Interviewer: The starting design is a nanobody against a DUF3006 domain-containing protein from Bacilli, with each chain numbered sequentially rather than by an antibody scheme.

The target is: MKGVLDRFESQQKAVILIEEIQKEWVVPRSILPEGSSKNTWFTIEEQGDTFKIKGIDEKLTKEKAQSSAALLKKLRAKNTGSKFKRKSD

The starting nanobody is: QVQLQESGGGLVAAGGSLRLSCAASGNISIIQIMGWYRQAPGKERELVASITNGGDTKYADSVKGRFTISRDNAKNTVYLAMASLKPEDTAVYYCAAHEVFVSKNSGEIIIDETYWGQGTQVTVSS

Predicted structure:
């Protein structure tokens, strides 16, 4: 399954969001893979009441960052050239 | 599979220094903690020092202030700098690499798998 580094809760703890199951899991910051930051995606293996971080999914991290940037660019373009509209645009 | 290769052991006079190296290879992306253990004749293997991916370190009380663990992430290599060596430090030193589970509820770390090197002898003469 896949999880995303959602936030740091303290100097020692981070929160991973597992969107597929709508869960948040806490990890020590110290065991995160090198290069981890907010919005980094991980490959995760679940085992009962525990889980493992199997590594950074760099492709997915890049794809998600690009998709967010592309959406924002579309929204800016739509609003910048705006006709004043009561009907959507 | 993770493979570990230690080097740097040998014979040294009391008060001397040594630097151990451990190079990791194979599927190293699954490793969260690396460390050094030692085993003297007739004793159980004990933790000497450990270091996490994030650089957090732990030391046995008997080596604090004398030993320093460090990591070169580019080389996937962990070092143990040993200073002010004592005859009591005589042991086989083993590099270890740990896979861990994390508890979903508490975030506690649980050792899952440990990969061991072959060991390197350190002998401190009086």
């Amino acid at each position: 399954m896949k999880g995303v580094l959602d936030r740091f809760e303290s100097q020692q703890k981070a929160v991973i969001l597992i969107e597929e199951i709508q869960k948040e899991w806490v990890v020590p910051r110290s065991i995160l893979p090198e290069g981890s930051s907010k919005n980094t995606w991980f490959t995760i293996e679940e085992q009962g009441d525990t889980f493992k971080i199997k590594g950074i999914d760099e492709k997915l991290t890049k794809e998600k960052a690009q998709s967010s940037a592309a959406l924002l660019k579309k929204l800016r373009a739509k609003n910048t050239g705006s006709k004043f509209k009561r009907k959507s645009d | 599979q993770v493979q570990l290769q230690e080097s740097g052991g040998g014979l040294v006079a009391a008060g001397g220094s040594l630097r151990l190296s451990c190079a990791a290879s194979g599927n190293i992306s699954i490793i969260q903690i690396m460390g050094w253990y030692r085993q003297a004749p007739g004793k159980e293997r004990e933790l000497v020092a450990s270091i996490t991916n994030g650089g957090d370190t732990k030391y046995a009380d008997s080596v604090k202030g004398r030993f320093t663990i460090s990591r070169d992430n580019a080389k996937n290599t962990v070092y143990l700098a040993m200073a002010s060596l004592k005859p009591e430090d005589t042991a086989v030193y083993y590099c270890a690499a740990h896979e861990v589970f994390v508890s979903k509820n508490s975030g506690e770390i649980i050792i899952d798998e440990t990969y061991w090197g072959q060991g390197t002898q350190v002998t401190v003469s009086s």

How does it sit?

Designer: CDR3 lies along the target's strand from Thr50 to Lys54 and reaches Trp25 and Glu46. CDR1 and CDR2 meet the short helix containing target Ser30 and Ile31, while framework Asn73 hydrogen-bonds to target Glu34. All structures and outcomes here come from computation, not from measurement.

Interviewer: What happens with asparagine in place of Ile30 and isoleucine in place of Gln32, both in CDR1?

Designer: The candidate ranks lower than the start. Asn30 sits closer against target Lys54, and Ile32 still touches target Ile31, but its nonpolar side chain cannot replace glutamine's hydrogen bond to the target's Ile53 backbone. That may be the cost, though neither mutation is tried alone.

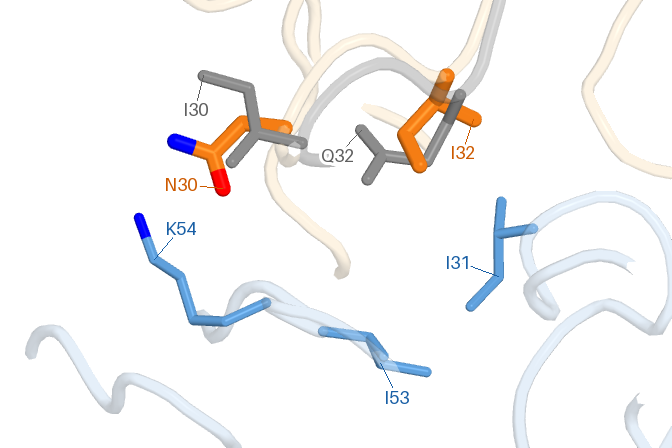
Binder positions 30 and 32, changed to asparagine and isoleucine, near target Ile31, Ile53 and Lys54, with old side chains gray, new ones orange and target residues blue. The close-ups each come from a single predicted structure, whose polar contacts are dashed; the description keeps to bonds found in a majority of the models.

Interviewer: And glutamine in place of Thr52, in CDR2?

Designer: The prediction is essentially unchanged, so the start remains the incumbent. Threonine hydrogen-bonds to the backbone of target Ser30, and glutamine also bonds to that residue. One polar partner seems to serve as well as the other.

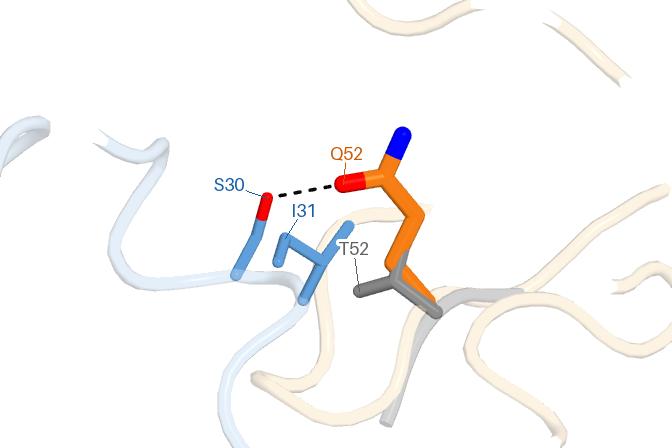
Glutamine in place of binder Thr52, beside target Ser30 and Ile31.

Interviewer: What about arginine in place of Glu99, in CDR3?

Designer: Predicted binding is much weaker. Glutamate forms salt bridges with target Lys52 and Lys54, whereas arginine brings a positive charge close to Lys52. Attraction presumably turns into repulsion.

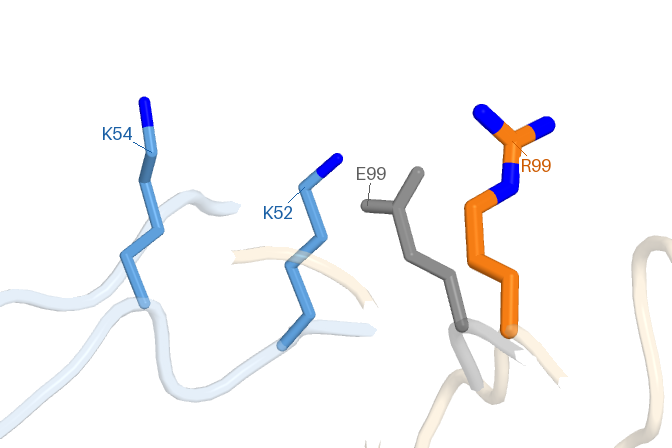
Arginine in place of binder Glu99, with target Lys52 and Lys54.

Interviewer: Suppose we put tyrosine in place of Gln32 and glycine in place of Thr52.

Designer: That is expected to hurt. Tyr32 keeps the bond to target Ile53 and spreads onto target Leu32 and Pro33. But Gly52 has no side chain to bond with target Ser30, and binder Gly54 loses its backbone bond there too. A looser hold on the helix may outweigh the added surface, though the two mutations can't be separated.

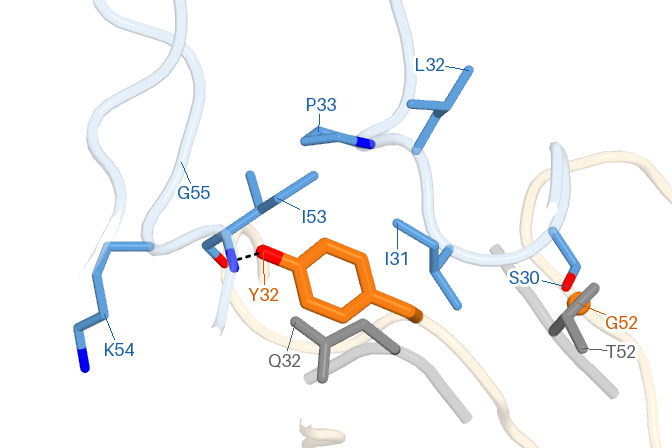
Tyrosine at binder position 32 and glycine at 52, with target Ser30 to Pro33 and Ile53 to Gly55.

Interviewer: How about lysine in place of Ser103 and leucine in place of Lys104, in CDR3?

Designer: This candidate comes out far behind in the prediction. Lys104 lies against target Trp25 and Phe51, forms a salt bridge with Glu46 and hydrogen-bonds to the Gly48 backbone. Leucine keeps the aromatic neighbours but gives up both polar links, while Lys103, like the serine, only grazes the target. The lost links are a plausible cause, but either mutation could contribute.

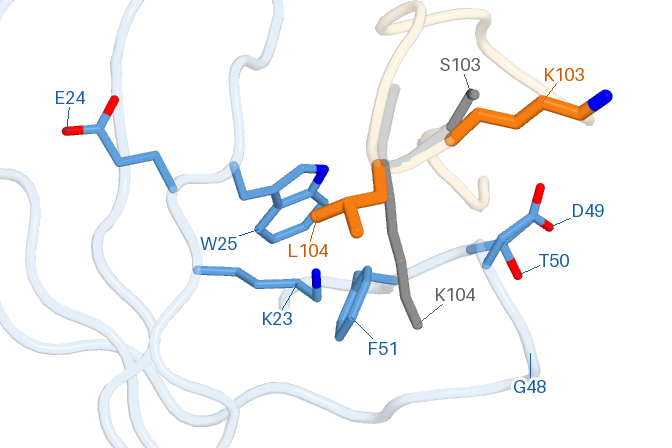
Lysine at binder position 103 and leucine at 104, near target Lys23, Trp25 and Gly48 to Phe51.

Interviewer: And glycine in place of Lys104, alone?

Designer: By the model, it is less likely to bind. The backbone bond to target Asp49 survives, but all the side-chain contacts go, including the salt bridge to Glu46. That suggests the lysine side chain itself matters, so the incumbent keeps it.

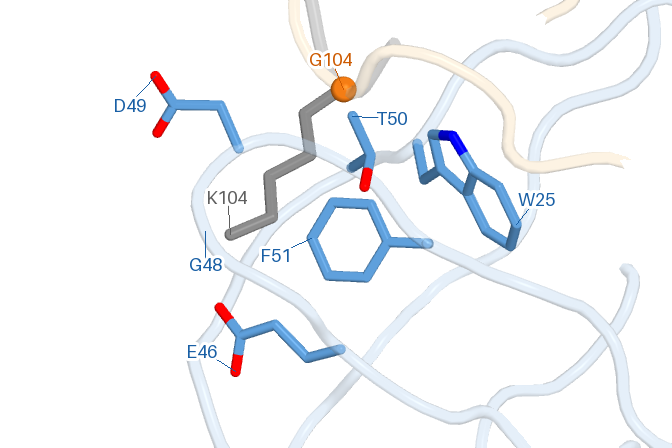
Glycine in place of binder Lys104, with target Trp25, Glu46 and Gly48 to Phe51.

Interviewer: What does proline in place of Val102 do in that loop?

Designer: It ranks far lower, and the model cannot place the nanobody reliably. Valine rests against target Val27 and Phe51 and shares a backbone hydrogen bond with Phe51. Proline lacks an amide hydrogen and restricts the backbone, so it probably disrupts that pairing.

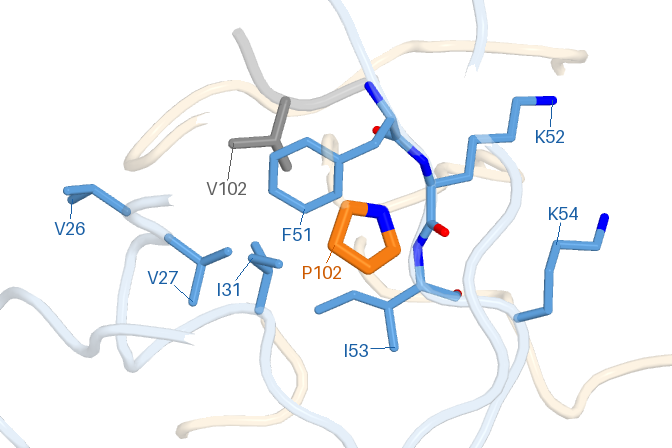
Proline in place of binder Val102, laid onto the earlier design's pose near target Val27, Ile31 and Phe51.

Interviewer: What about glutamate in place of Ser29, in CDR1, with glutamine in place of Gly54, in CDR2?

Designer: Predicted binding is stronger, and this becomes the incumbent. Gln54 keeps glycine's backbone bond to target Ser30 and adds hydrogen bonds to the backbones of target Leu32 and Pro33. Binder Asn53 also gains a bond to the target's Ile31 backbone. Glu29 only skims target Lys54, though its charge could suit that area. The contacts point toward glutamine without isolating it.

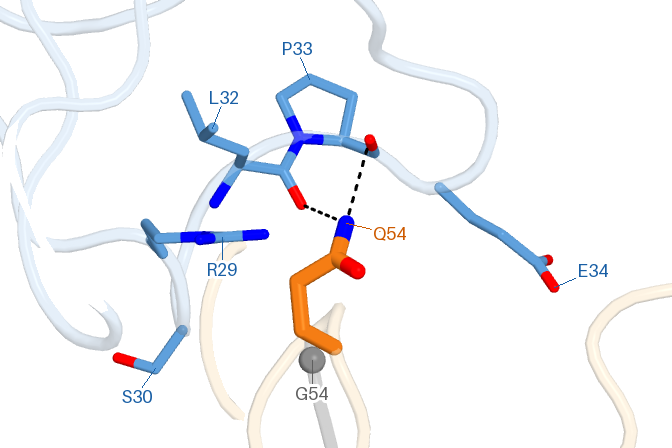
Glutamine in place of binder Gly54, beside target Arg29, Ser30 and Leu32 to Glu34.

Interviewer: And alanine in place of Phe101, in CDR3?

Designer: It comes out ahead in the prediction and is carried forward. Phenylalanine lies across target Gln47, Thr50 and Lys52, while alanine retains the contact with Thr50. Losing contacts doesn't explain a gain, but perhaps a bulky ring fits this polar surface awkwardly.

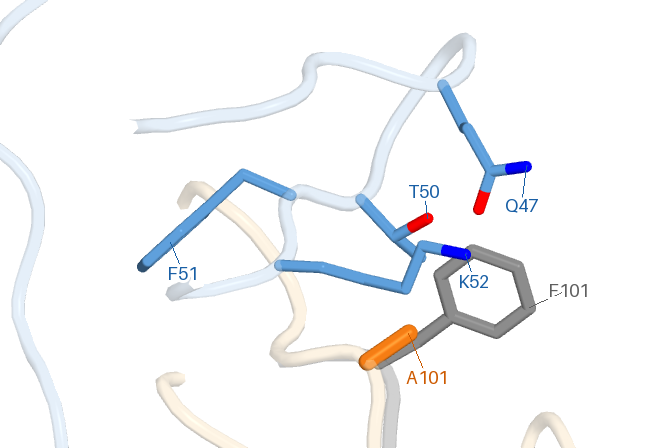
Alanine in place of binder Phe101, with target Gln47, Thr50, Phe51 and Lys52.

Interviewer: How does tryptophan in place of Val100 fare, together with asparagine in place of Asp112, also in CDR3?

Designer: It falls far behind the incumbent, with no dependable predicted arrangement. Val100 only brushes target Ile31 and Lys52, and Asp112 forms a salt bridge with Lys52. Added bulk, lost charge or both could be responsible.

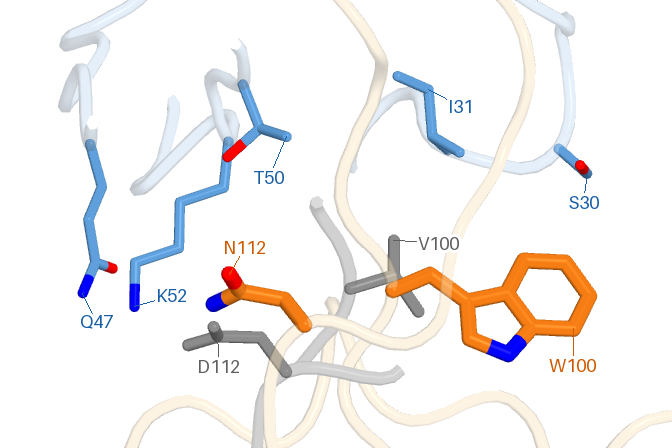
Tryptophan at binder position 100 and asparagine at 112, with target Ser30, Ile31, Gln47, Thr50 and Lys52.

Interviewer: What about proline in place of the binder's own Ile31, in CDR1?

Designer: That is expected to hurt badly. Neither residue makes a lasting contact with the target, yet binder Ile30 and Glu99 both lose their hold on target Lys54. The effect looks indirect, perhaps through a change in CDR1's shape.

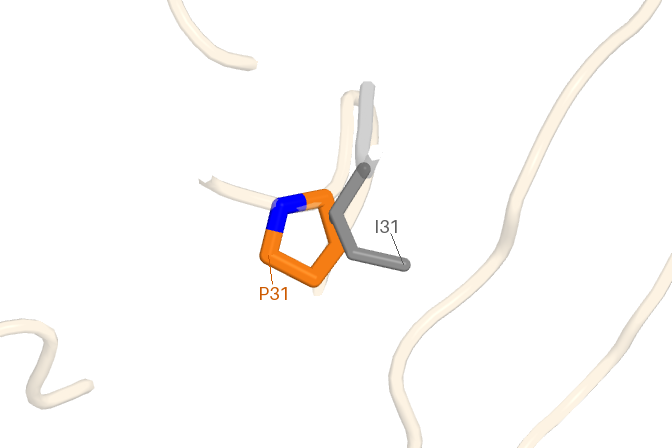
Proline in place of binder Ile31, with no target residue near enough to draw.

Interviewer: And phenylalanine in place of Val100, by itself?

Designer: The model makes it much less likely to bind. The ring makes fuller contact with target Ile31 than valine does, but binder Thr52 and Asn53 lose their hydrogen bonds to the helix backbone. A large residue here may push CDR2 away, and bulk could be a problem for the earlier tryptophan too.

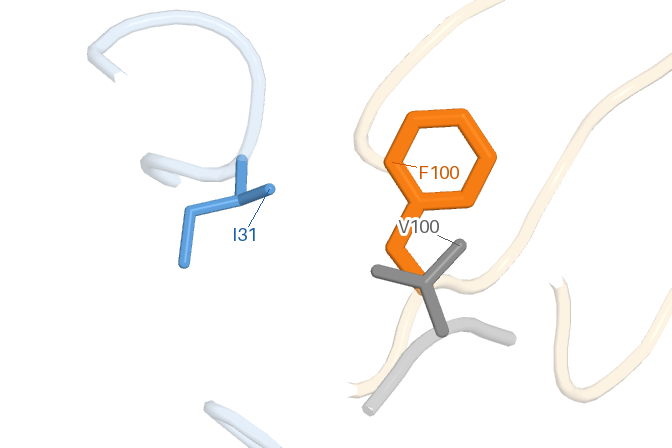
Phenylalanine in place of binder Val100, beside target Ile31.

Interviewer: What happens with glycine in place of Ser103?

Designer: The candidate ranks higher and takes over as the incumbent. Serine makes only glancing contacts, whereas glycine's backbone hydrogen-bonds to target Trp25. Binder Val102 trades side-chain contact with target Phe51 for Trp25 and Pro28, Lys104 leaves Trp25, and Asn105 gains a bond to target Lys23. Glycine's flexibility may let the loop settle better.

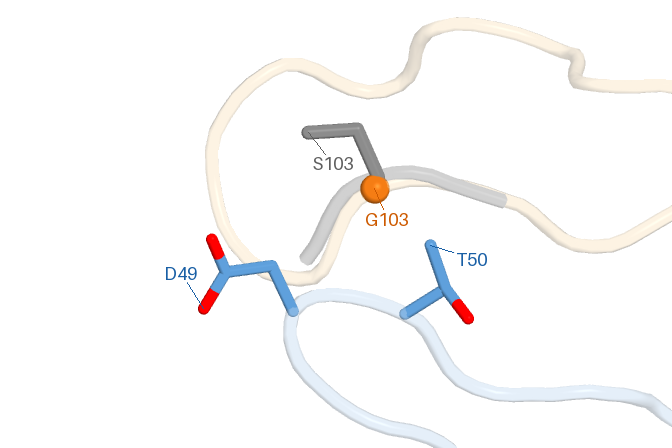
Glycine in place of binder Ser103, near target Asp49 and Thr50.

Interviewer: And serine in place of Ala101?

Designer: Predicted binding is weaker, so alanine stays. Serine keeps alanine's present contacts with target Thr50 and Lys52 and adds a hydrogen bond to Thr50. However, binder Gln32 and Asn53 lose their bonds to the backbones of target Ile53 and Ile31. Satisfying the hydroxyl may shift the wider fit.

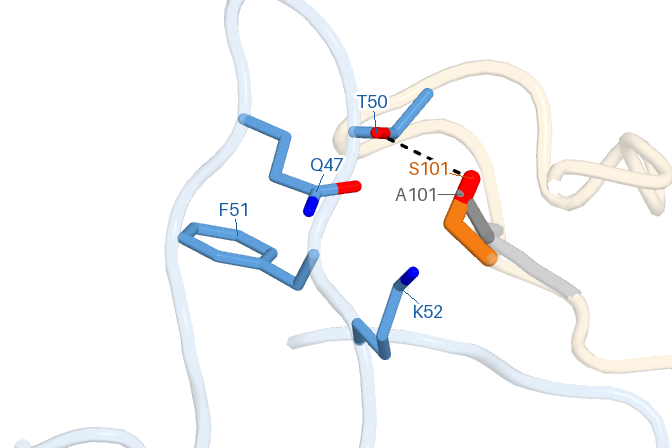
Serine in place of binder Ala101, with target Gln47 and Thr50 to Lys52.

Interviewer: How about serine in place of Asp56, in CDR2?

Designer: It comes out about level, and the incumbent stands. Aspartate rests against target Ser30, which the new serine hardly reaches, and binder Asn53 loses its backbone bond to that residue. Neither loss registers much, suggesting that aspartate is not essential here.

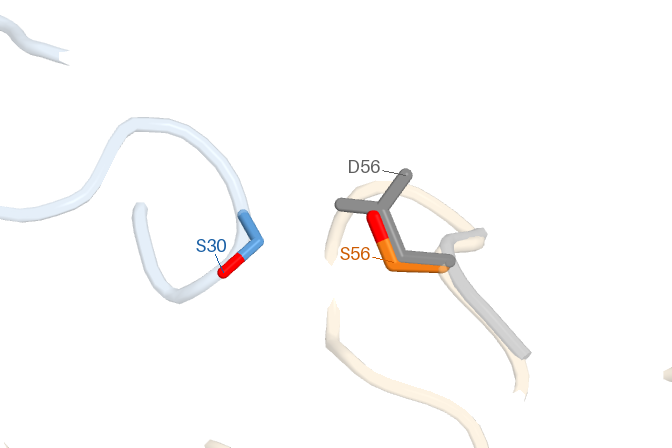
Serine in place of binder Asp56, beside target Ser30.

Interviewer: What about leucine in place of Ile30 with tyrosine in place of Asp56?

Designer: The pair ranks much lower. Leu30 still touches target Lys54, and Tyr56 keeps contact with Ser30 while bonding to the target's Gln11 backbone. But binder Asn53 loses its bonds to the helix, and Glu99 its salt bridge with Lys54. Either mutation might displace the loops.

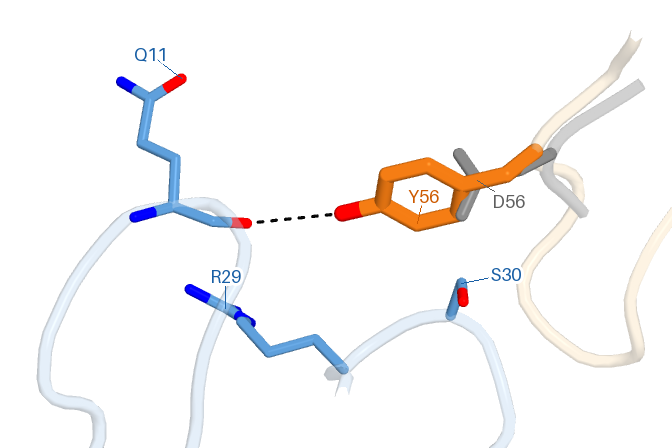
Tyrosine in place of binder Asp56, with target Gln11, Arg29 and Ser30.

Interviewer: Which design is best overall?

Designer: The one carrying Glu29, Gln54, Ala101 and Gly103. It ranks far above the start, and its predicted interface is confident.

Its sequence is: QVQLQESGGGLVAAGGSLRLSCAASGNIEIIQIMGWYRQAPGKERELVASITNQGDTKYADSVKGRFTISRDNAKNTVYLAMASLKPEDTAVYYCAAHEVAVGKNSGEIIIDETYWGQGTQVTVSS

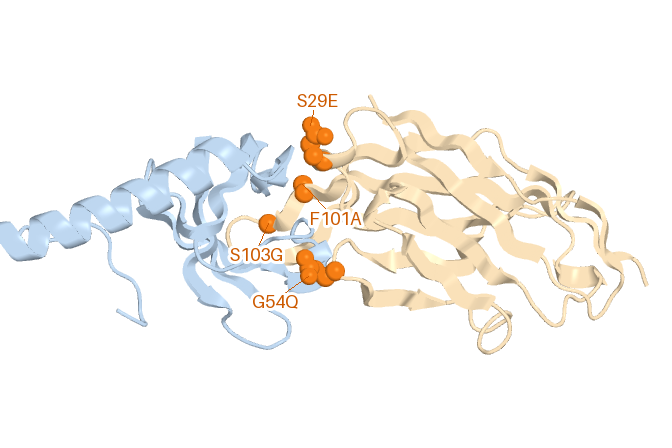
The whole final complex, with the target pale blue, the binder pale orange and side chains that differ from the start as orange spheres.

Interviewer: So what does this target want from a binder?

Designer: The predictions favor a CDR3 that complements the target's charges, with Glu99 and Asp112 facing target Lys52, Glu99 also reaching Lys54, and Lys104 meeting target Glu46. Between them, they favor a compact loop: valine at 100, alanine at 101, glycine at 103, and Val102 pairing its backbone with target Phe51.

Around the helix, they favor polar side chains at binder positions 32, 52, 53 and 54 that can hydrogen-bond to the target, mostly to its backbone. Position 52 tolerates glutamine and 56 tolerates serine.

They disfavor positive charge at binder position 99, removing the lysine at 104, aromatic bulk at 100, and proline at 31 or 102. A new local contact is seldom expected to help when established hydrogen bonds are lost elsewhere.